# Reading the interface of a minibinder for ribosome hibernation promoting factor

A tryptophan in a long loop is the most distinctive residue of this site on the target, ribosome hibernation promoting factor from Nisaea. The site also takes in several β-strands and a scattering of arginines.

Target sequence: MQLAINGKQVQISDALKDHVERLVTDITEKYFGDPLEGNVTVSKEGQDFRTDIAVHVGRDMFVRGQGSDSDAYKSADKAGEHIDKRLRRFKRRVRDHHRADGGAKVAAQQYVLAADHAEAQPSPEEEWQPVVVAEMTTSIEDLSVEEAVMRLELGDLPVVMFRNRSHGELNVIYRRSDGNIGWIDPKGLAHG

Starting binder sequence: SRFEDLVRRYLRPDGATDVDIITEDDDLLLIAFPRYKRGGRPVTVLFVYDRQAGEIIIFRVDQ

That tryptophan, Trp128, lies against the first helix of the 63-residue binder. The binder's fourth strand pairs with the target backbone from Gln109 to Ala115, while its other strands cover a largely hydrophobic sheet bearing target Val159, Met161, Leu170, Val172 and Ile184. Residues numbered above 63 always belong to the target, and all others named here belong to the binder.

Every structure and every change in binding comes from computation, and none has been measured. Each design is built on the reference, meaning the best design so far, and is compared with it.

## The paired strand and its surroundings

Does I22Y/I58Y/V61E weaken binding?

Prediction: Yes, by a large margin. In the reference, binder Ile22 touches target Leu189, Val61 rests on Leu170, and Ile58 lies against Tyr111 and Leu113. The design has no reliable modelled pose. Crowding by the tyrosines or a charge beside Leu170 could be responsible, but the three mutations cannot be separated. None is kept.

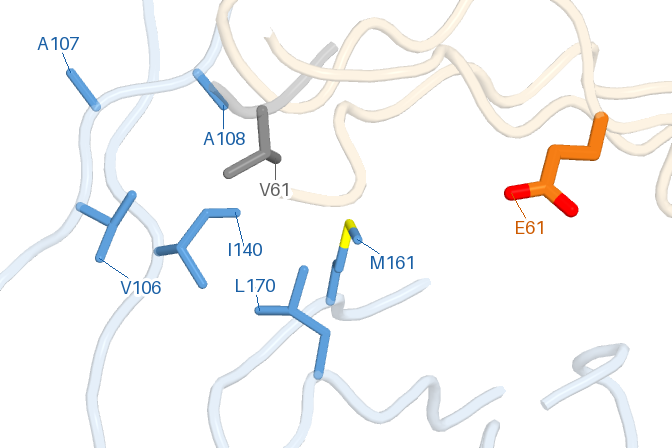
V61E overlaid on the reference pose near target Ala108, Met161 and Leu170, with the old side chain gray, the new one orange and target residues blue. The close-ups each come from a single predicted structure, whose polar contacts are dashed; only those that persist from model to model count as bonds in the text.

Claim: R2S/D27L/D50L makes a better binder than the reference. Agree or disagree?

Prediction: Disagree; it is about equal. Binder position 2 trades contact with target Trp128 for a hydrogen bond to the Ala118 backbone. Leu27 and Leu50 reach Tyr174 and Pro158, whereas the aspartates only grazed the target. The salt bridge to Arg176 passes from Asp25 to Glu24, and some packing elsewhere is lost. Gains and losses may cancel, and the reference stays.

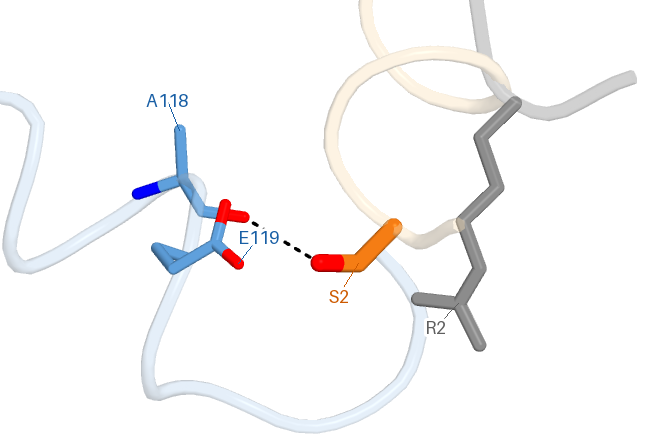
R2S beside target Ala118 and Glu119, with the old binder overlaid on the new pose.

Would the I58S design bind the target less well than the reference?

Prediction: Yes, far less well. Binder Ile58 makes a backbone hydrogen bond with target Tyr111, and its side chain nestles against Tyr111 and Leu113. With serine, the binder cannot be placed with confidence. Serine could still form the backbone bond, which suggests that the strand pairing also needs hydrophobic support. Ile58 stays.

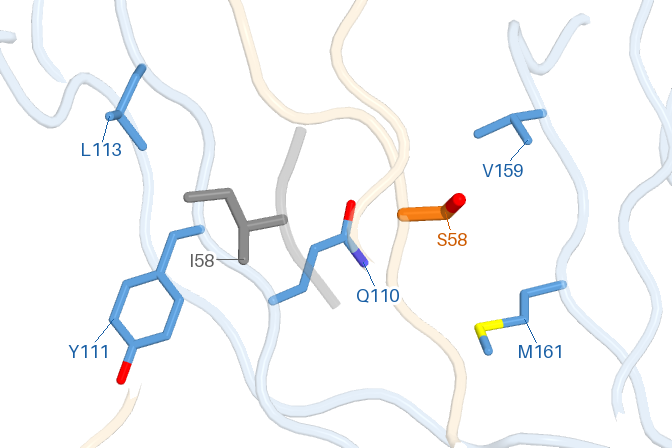
I58S overlaid on the reference pose near target Tyr111, Leu113 and Val159.

Would the L46N design bind more weakly than the reference, or more strongly?

Prediction: Much more weakly, most likely. Leu46, on the binder's third strand, sits against target Met161 and Val172. No dependable pose emerges for asparagine, which is similar in size but probably finds no hydrogen-bond partners on this oily patch. The mutation is dropped.

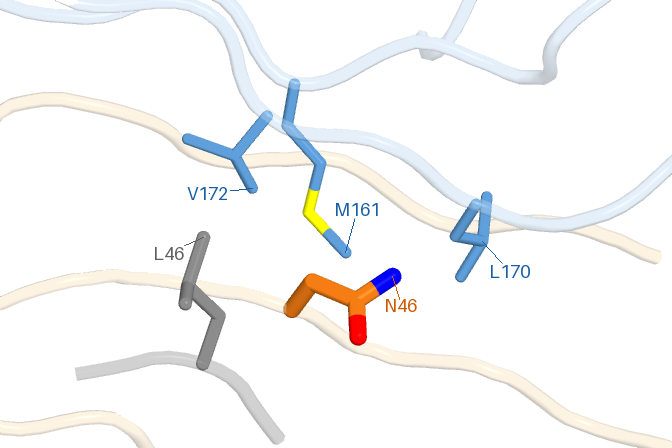
L46N overlaid on the reference pose among target Met161, Leu170 and Val172.

Would R9P/D20E/I56L leave the binder holding the target any differently?

Prediction: Yes, more weakly. Binder Arg9 and Asp20 only brush the target, while Ile56 pairs with the Leu113 backbone and touches Ala115. The new contacts are uncertain. Proline may disturb the helix, and leucine may suit the strand less than β-branched isoleucine, but neither is tested alone. The reference is unchanged.

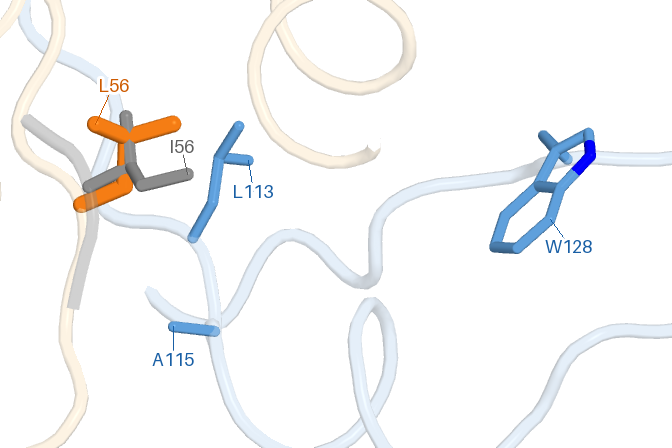
I56L with target Leu113, Ala115 and Trp128.

## The sheet face and its edges

Does F33Y weaken binding?

Prediction: No, binding looks unaffected. Phe33, on the binder's second strand, has only glancing contact with target Leu189, whereas tyrosine leans on Pro186. The added hydroxyl seems to be accommodated without clear benefit, so phenylalanine stays.

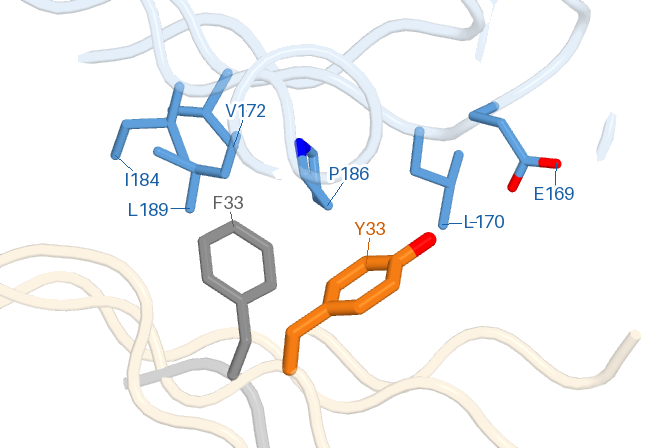
F33Y near target Ile184, Pro186 and Leu189.

Claim: L28A/V48A/F59A binds better than the reference. Agree or disagree?

Prediction: Disagree; it binds far worse. Binder Leu28 has no lasting target contact, but Val48 meets Val159, and Phe59 spans Gln110, Thr138, Val159 and Met161. The design yields no trustworthy pose. The alanines plausibly leave a hollow over Val159 or loosen the binder's fold, though the share of each is unknown. All three are discarded.

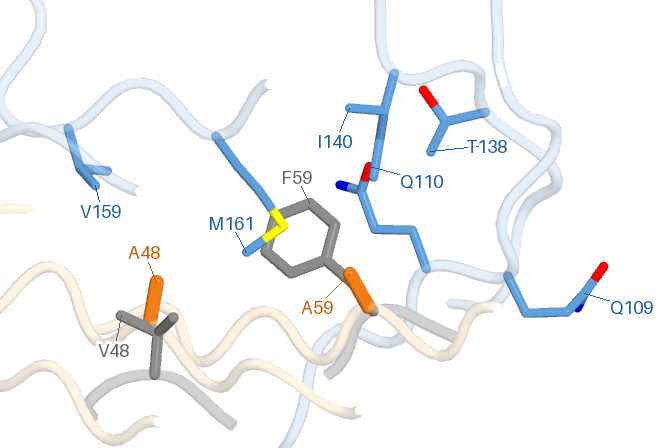
F59A and V48A facing target Gln110, Thr138, Val159 and Met161.

Would the D25N design bind less well than the reference?

Prediction: No, about as well. Asp25, on the binder's first strand, forms a salt bridge with target Arg176. Neutral asparagine gives this up and merely skims Tyr174. The bridge apparently adds little, perhaps because water competes for both charges. The reference stands.

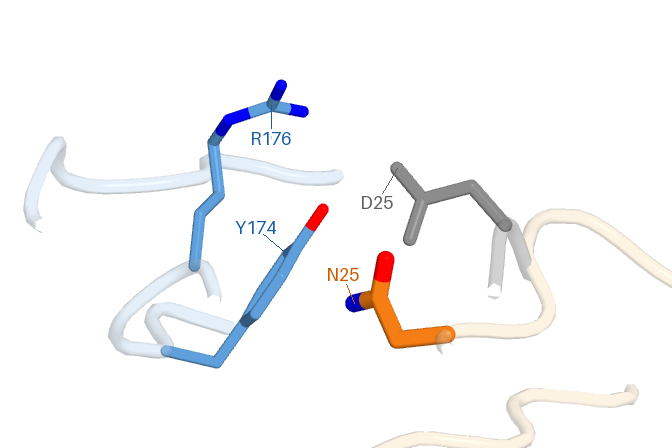
D25N beside target Tyr174 and Arg176.

Would the F3I design bind more weakly than the reference, or more strongly?

Prediction: Probably neither; the two are roughly equal. Neither side chain makes steady target contact from this position in the binder's helix. Elsewhere, Asp50 gains contact with target Pro158 and the Asp25 salt bridge disappears, again at no evident cost. The mutation is not carried forward.

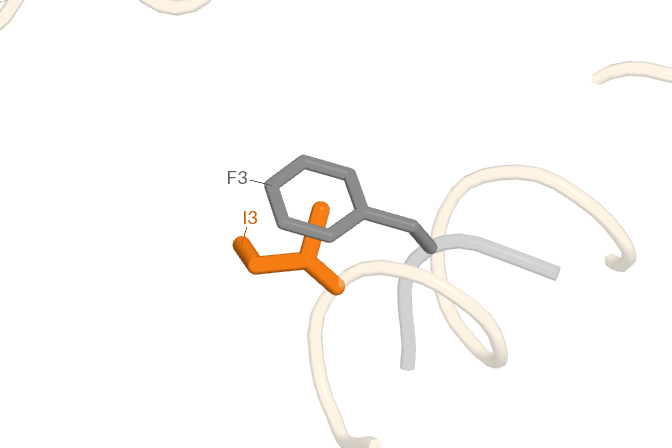
F3I with the old binder overlaid on the new pose and no target residue close enough to draw.

Would Y49V change how the binder holds the target?

Prediction: Yes, it would bind more weakly. Tyr49 extends from the binder's third strand to target Ala115. Valine generally suits strands but may be too short to cover that residue, an idea that the design's uncertain pose cannot confirm. Tyrosine is retained.

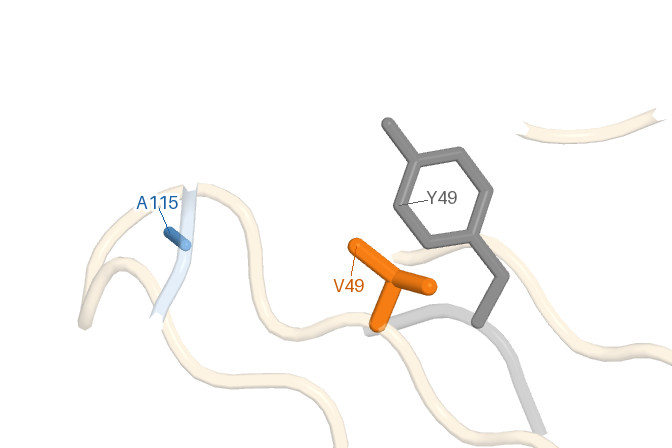
Y49V next to target Ala115.

## Where the paired strand meets the sheet

Does L46Y/I57S/I58V weaken binding?

Prediction: Yes, it does. In the reference, binder Leu46 contacts target Met161 and Val172, Ile57 contacts Gln110, and Ile58 contacts Tyr111 and Leu113. Their replacements cannot be placed reliably. Tyrosine may crowd the sheet while serine and valine thin the packing along the paired strand, but no single mutation can be blamed. The set is left behind.

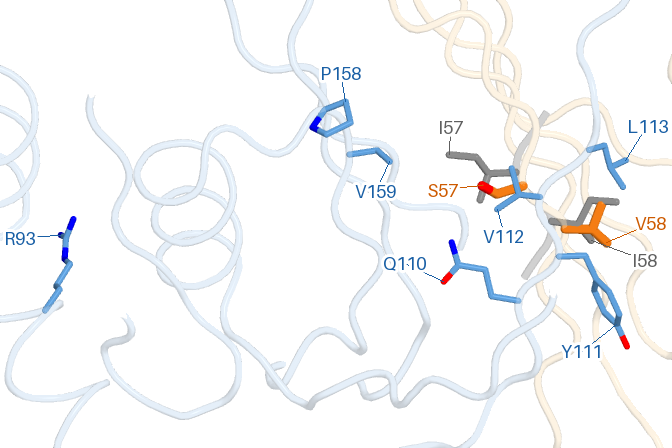
I58V and I57S along target Gln110, Tyr111, Val112 and Leu113.

Claim: F59H gives a better binder than the reference. Agree or disagree?

Prediction: Disagree; it binds worse. Binder Phe59 lies between polar target residues, Gln110 and Thr138, and nonpolar ones, Val159 and Met161. Histidine's rigid, polar ring may sacrifice packing without lining up a hydrogen bond in return, although there is no credible pose to check. The reference holds.

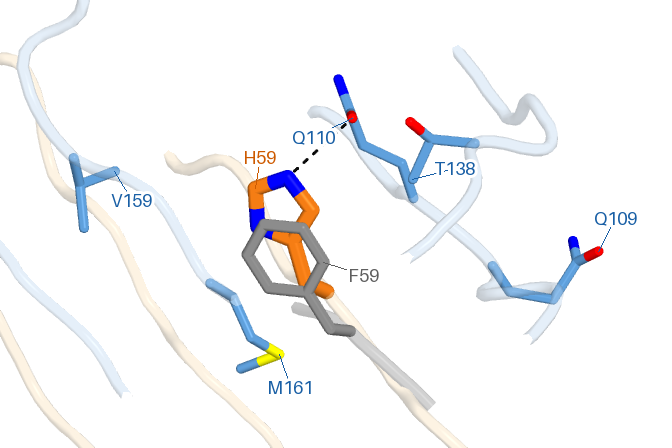
F59H among target Gln110, Thr138, Val159 and Met161.

Would the A32F design bind less well than the reference?

Prediction: No, it would bind far better. Ala32, on the binder's second strand, makes no consistent target contact, whereas phenylalanine settles onto Val172, Ile184 and Pro186. Covering this hydrophobic patch with a ring is a likely source of the gain. The binder's N-terminus also engages, with Ser1 touching target Glu119 and Arg2 forming a backbone hydrogen bond to Ala118. Tyr10 loses contact with Leu113 and the Asp25 salt bridge goes. This design becomes the reference.

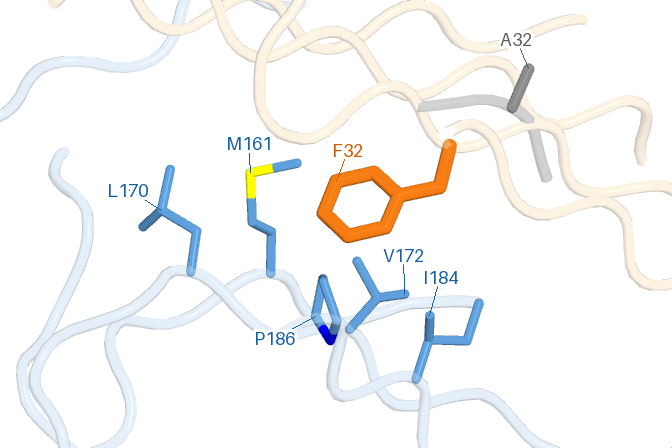
A32F with target Val172, Ile184 and Pro186.

Would P13E/D27P/F59T bind more weakly than this reference, or more strongly?

Prediction: More strongly, most likely. Binder Phe59 was resting on target Gln110 and Val159; threonine hydrogen-bonds to Gln110 and touches Met161, which seems to suit this partly polar spot. Pro27 keeps the aspartate's contact with Ser177. Glu13, replacing a proline with no steady contact, comes near target Glu127, a pairing that should repel.

The binder's first strand also shifts, with Ile22 taking over from Ile21 on Ile184 and Pro186. No one mutation can be credited, and all three join A32F in the new reference.

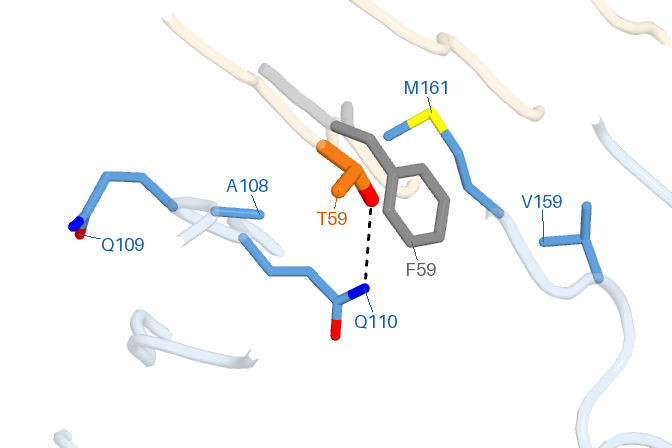
F59T near target Gln110, Val159 and Met161.

Would T44V make any difference to binding?

Prediction: No, essentially none. On the binder's third strand, both threonine and valine lie against target Leu170. They have nearly the same shape, so exchanging a hydroxyl for a methyl probably alters this contact very little. Thr44 remains.

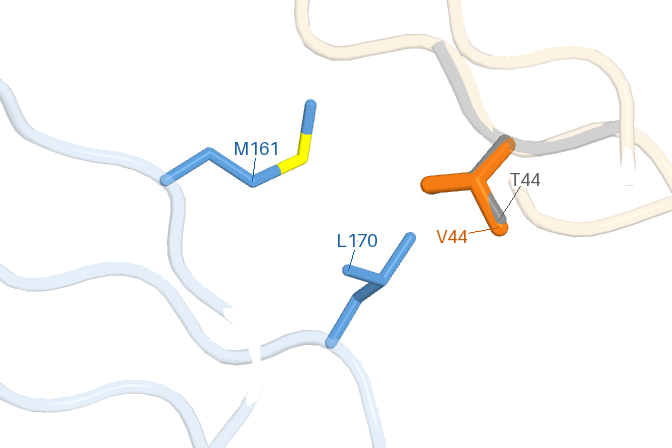
T44V beside target Met161 and Leu170.

## Polar neighbors of the paired strand

Does E55L weaken binding?

Prediction: No, it strengthens it. Binder Glu55 forms a salt bridge with target Arg89 and touches Val112. Leucine gives up the bridge, keeps Val112 and adds contact with Arg86. Arginine has a hydrocarbon stalk beneath its charged tip, and nonpolar packing here may be worth more than the ion pair. The mutation enters the reference.

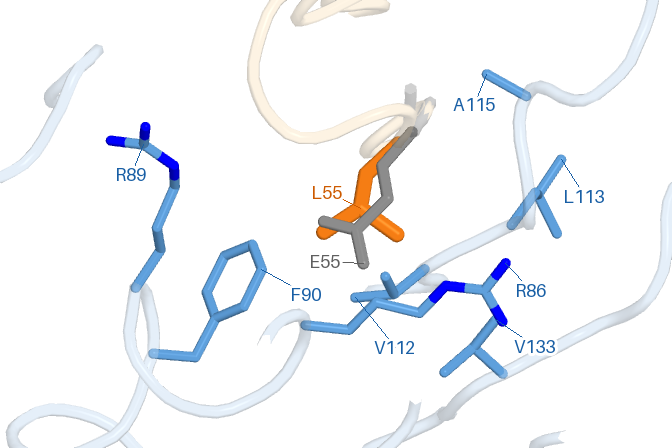
E55L among target Arg86, Arg89, Phe90 and Val112.

Claim: the T59Q design is a better binder than the reference. Agree or disagree?

Prediction: Disagree; it is about equal. Glutamine preserves the hydrogen bond to target Gln110 and leans on that residue instead of Met161, while binder Val61 gains contact with Ala108. The shared hydrogen bond may explain why either side chain serves. Thr59 is kept.

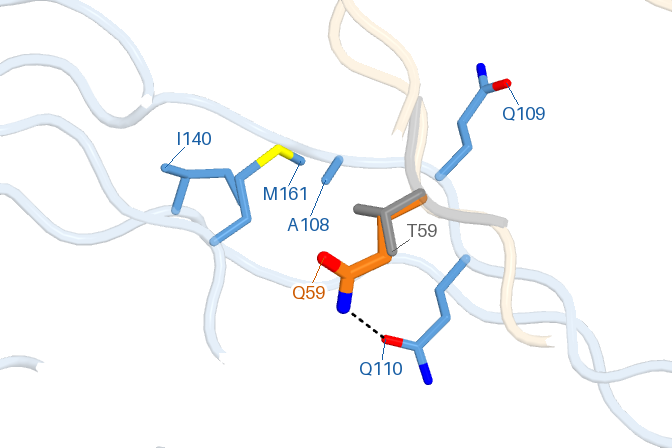
T59Q near target Ala108, Gln110 and Met161.

## The whole interface

The best design overall carries P13E/D27P/A32F/E55L/F59T and is predicted to bind far better than the start, with a confidently modelled interface.

Final binder sequence: SRFEDLVRRYLREDGATDVDIITEDDPLLLIFFPRYKRGGRPVTVLFVYDRQAGLIIITRVDQ

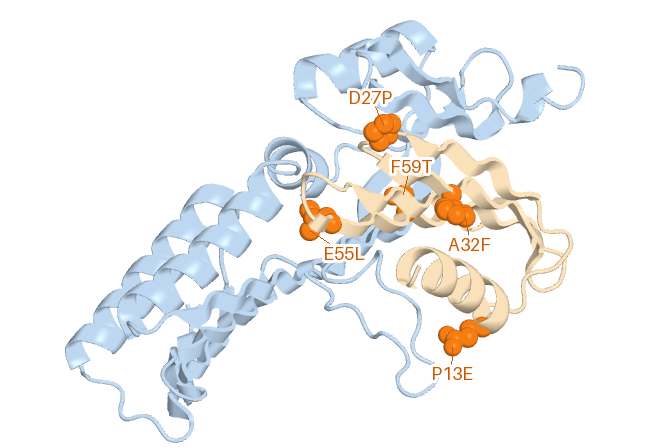
The final complex, with the target pale blue, the binder pale orange and side chains that differ from the start shown as orange spheres.

In this complex it is binder Phe33 that covers target Val172, Ile184 and Pro186, along with Met161 and Leu170, while Phe32 has no steady target contact. A32F brings a large predicted gain on its own, but which ring occupies the patch varies between models, so the mechanism is less certain than the outcome.

The predictions favor a binder whose fourth strand pairs with target Gln109 to Ala115 and backs that pairing with hydrophobic side chains, notably Ile58 beside Leu113 and Leu55 against Val112 and Arg86. Across the sheet, they favor leucine at binder position 46, phenylalanine at 32 with an aromatic neighbor at 33, and tyrosine over valine at 49. At position 59, threonine and glutamine serve about equally, each hydrogen-bonding to target Gln110.

They disfavor small polar residues at 46 or 58, histidine at 59, and trimming 28, 48 and 59 to alanine together. The salt bridges tested deserve less protection than hydrophobic packing: the one from Asp25 appears dispensable, and the one from Glu55 is better traded for a nonpolar contact.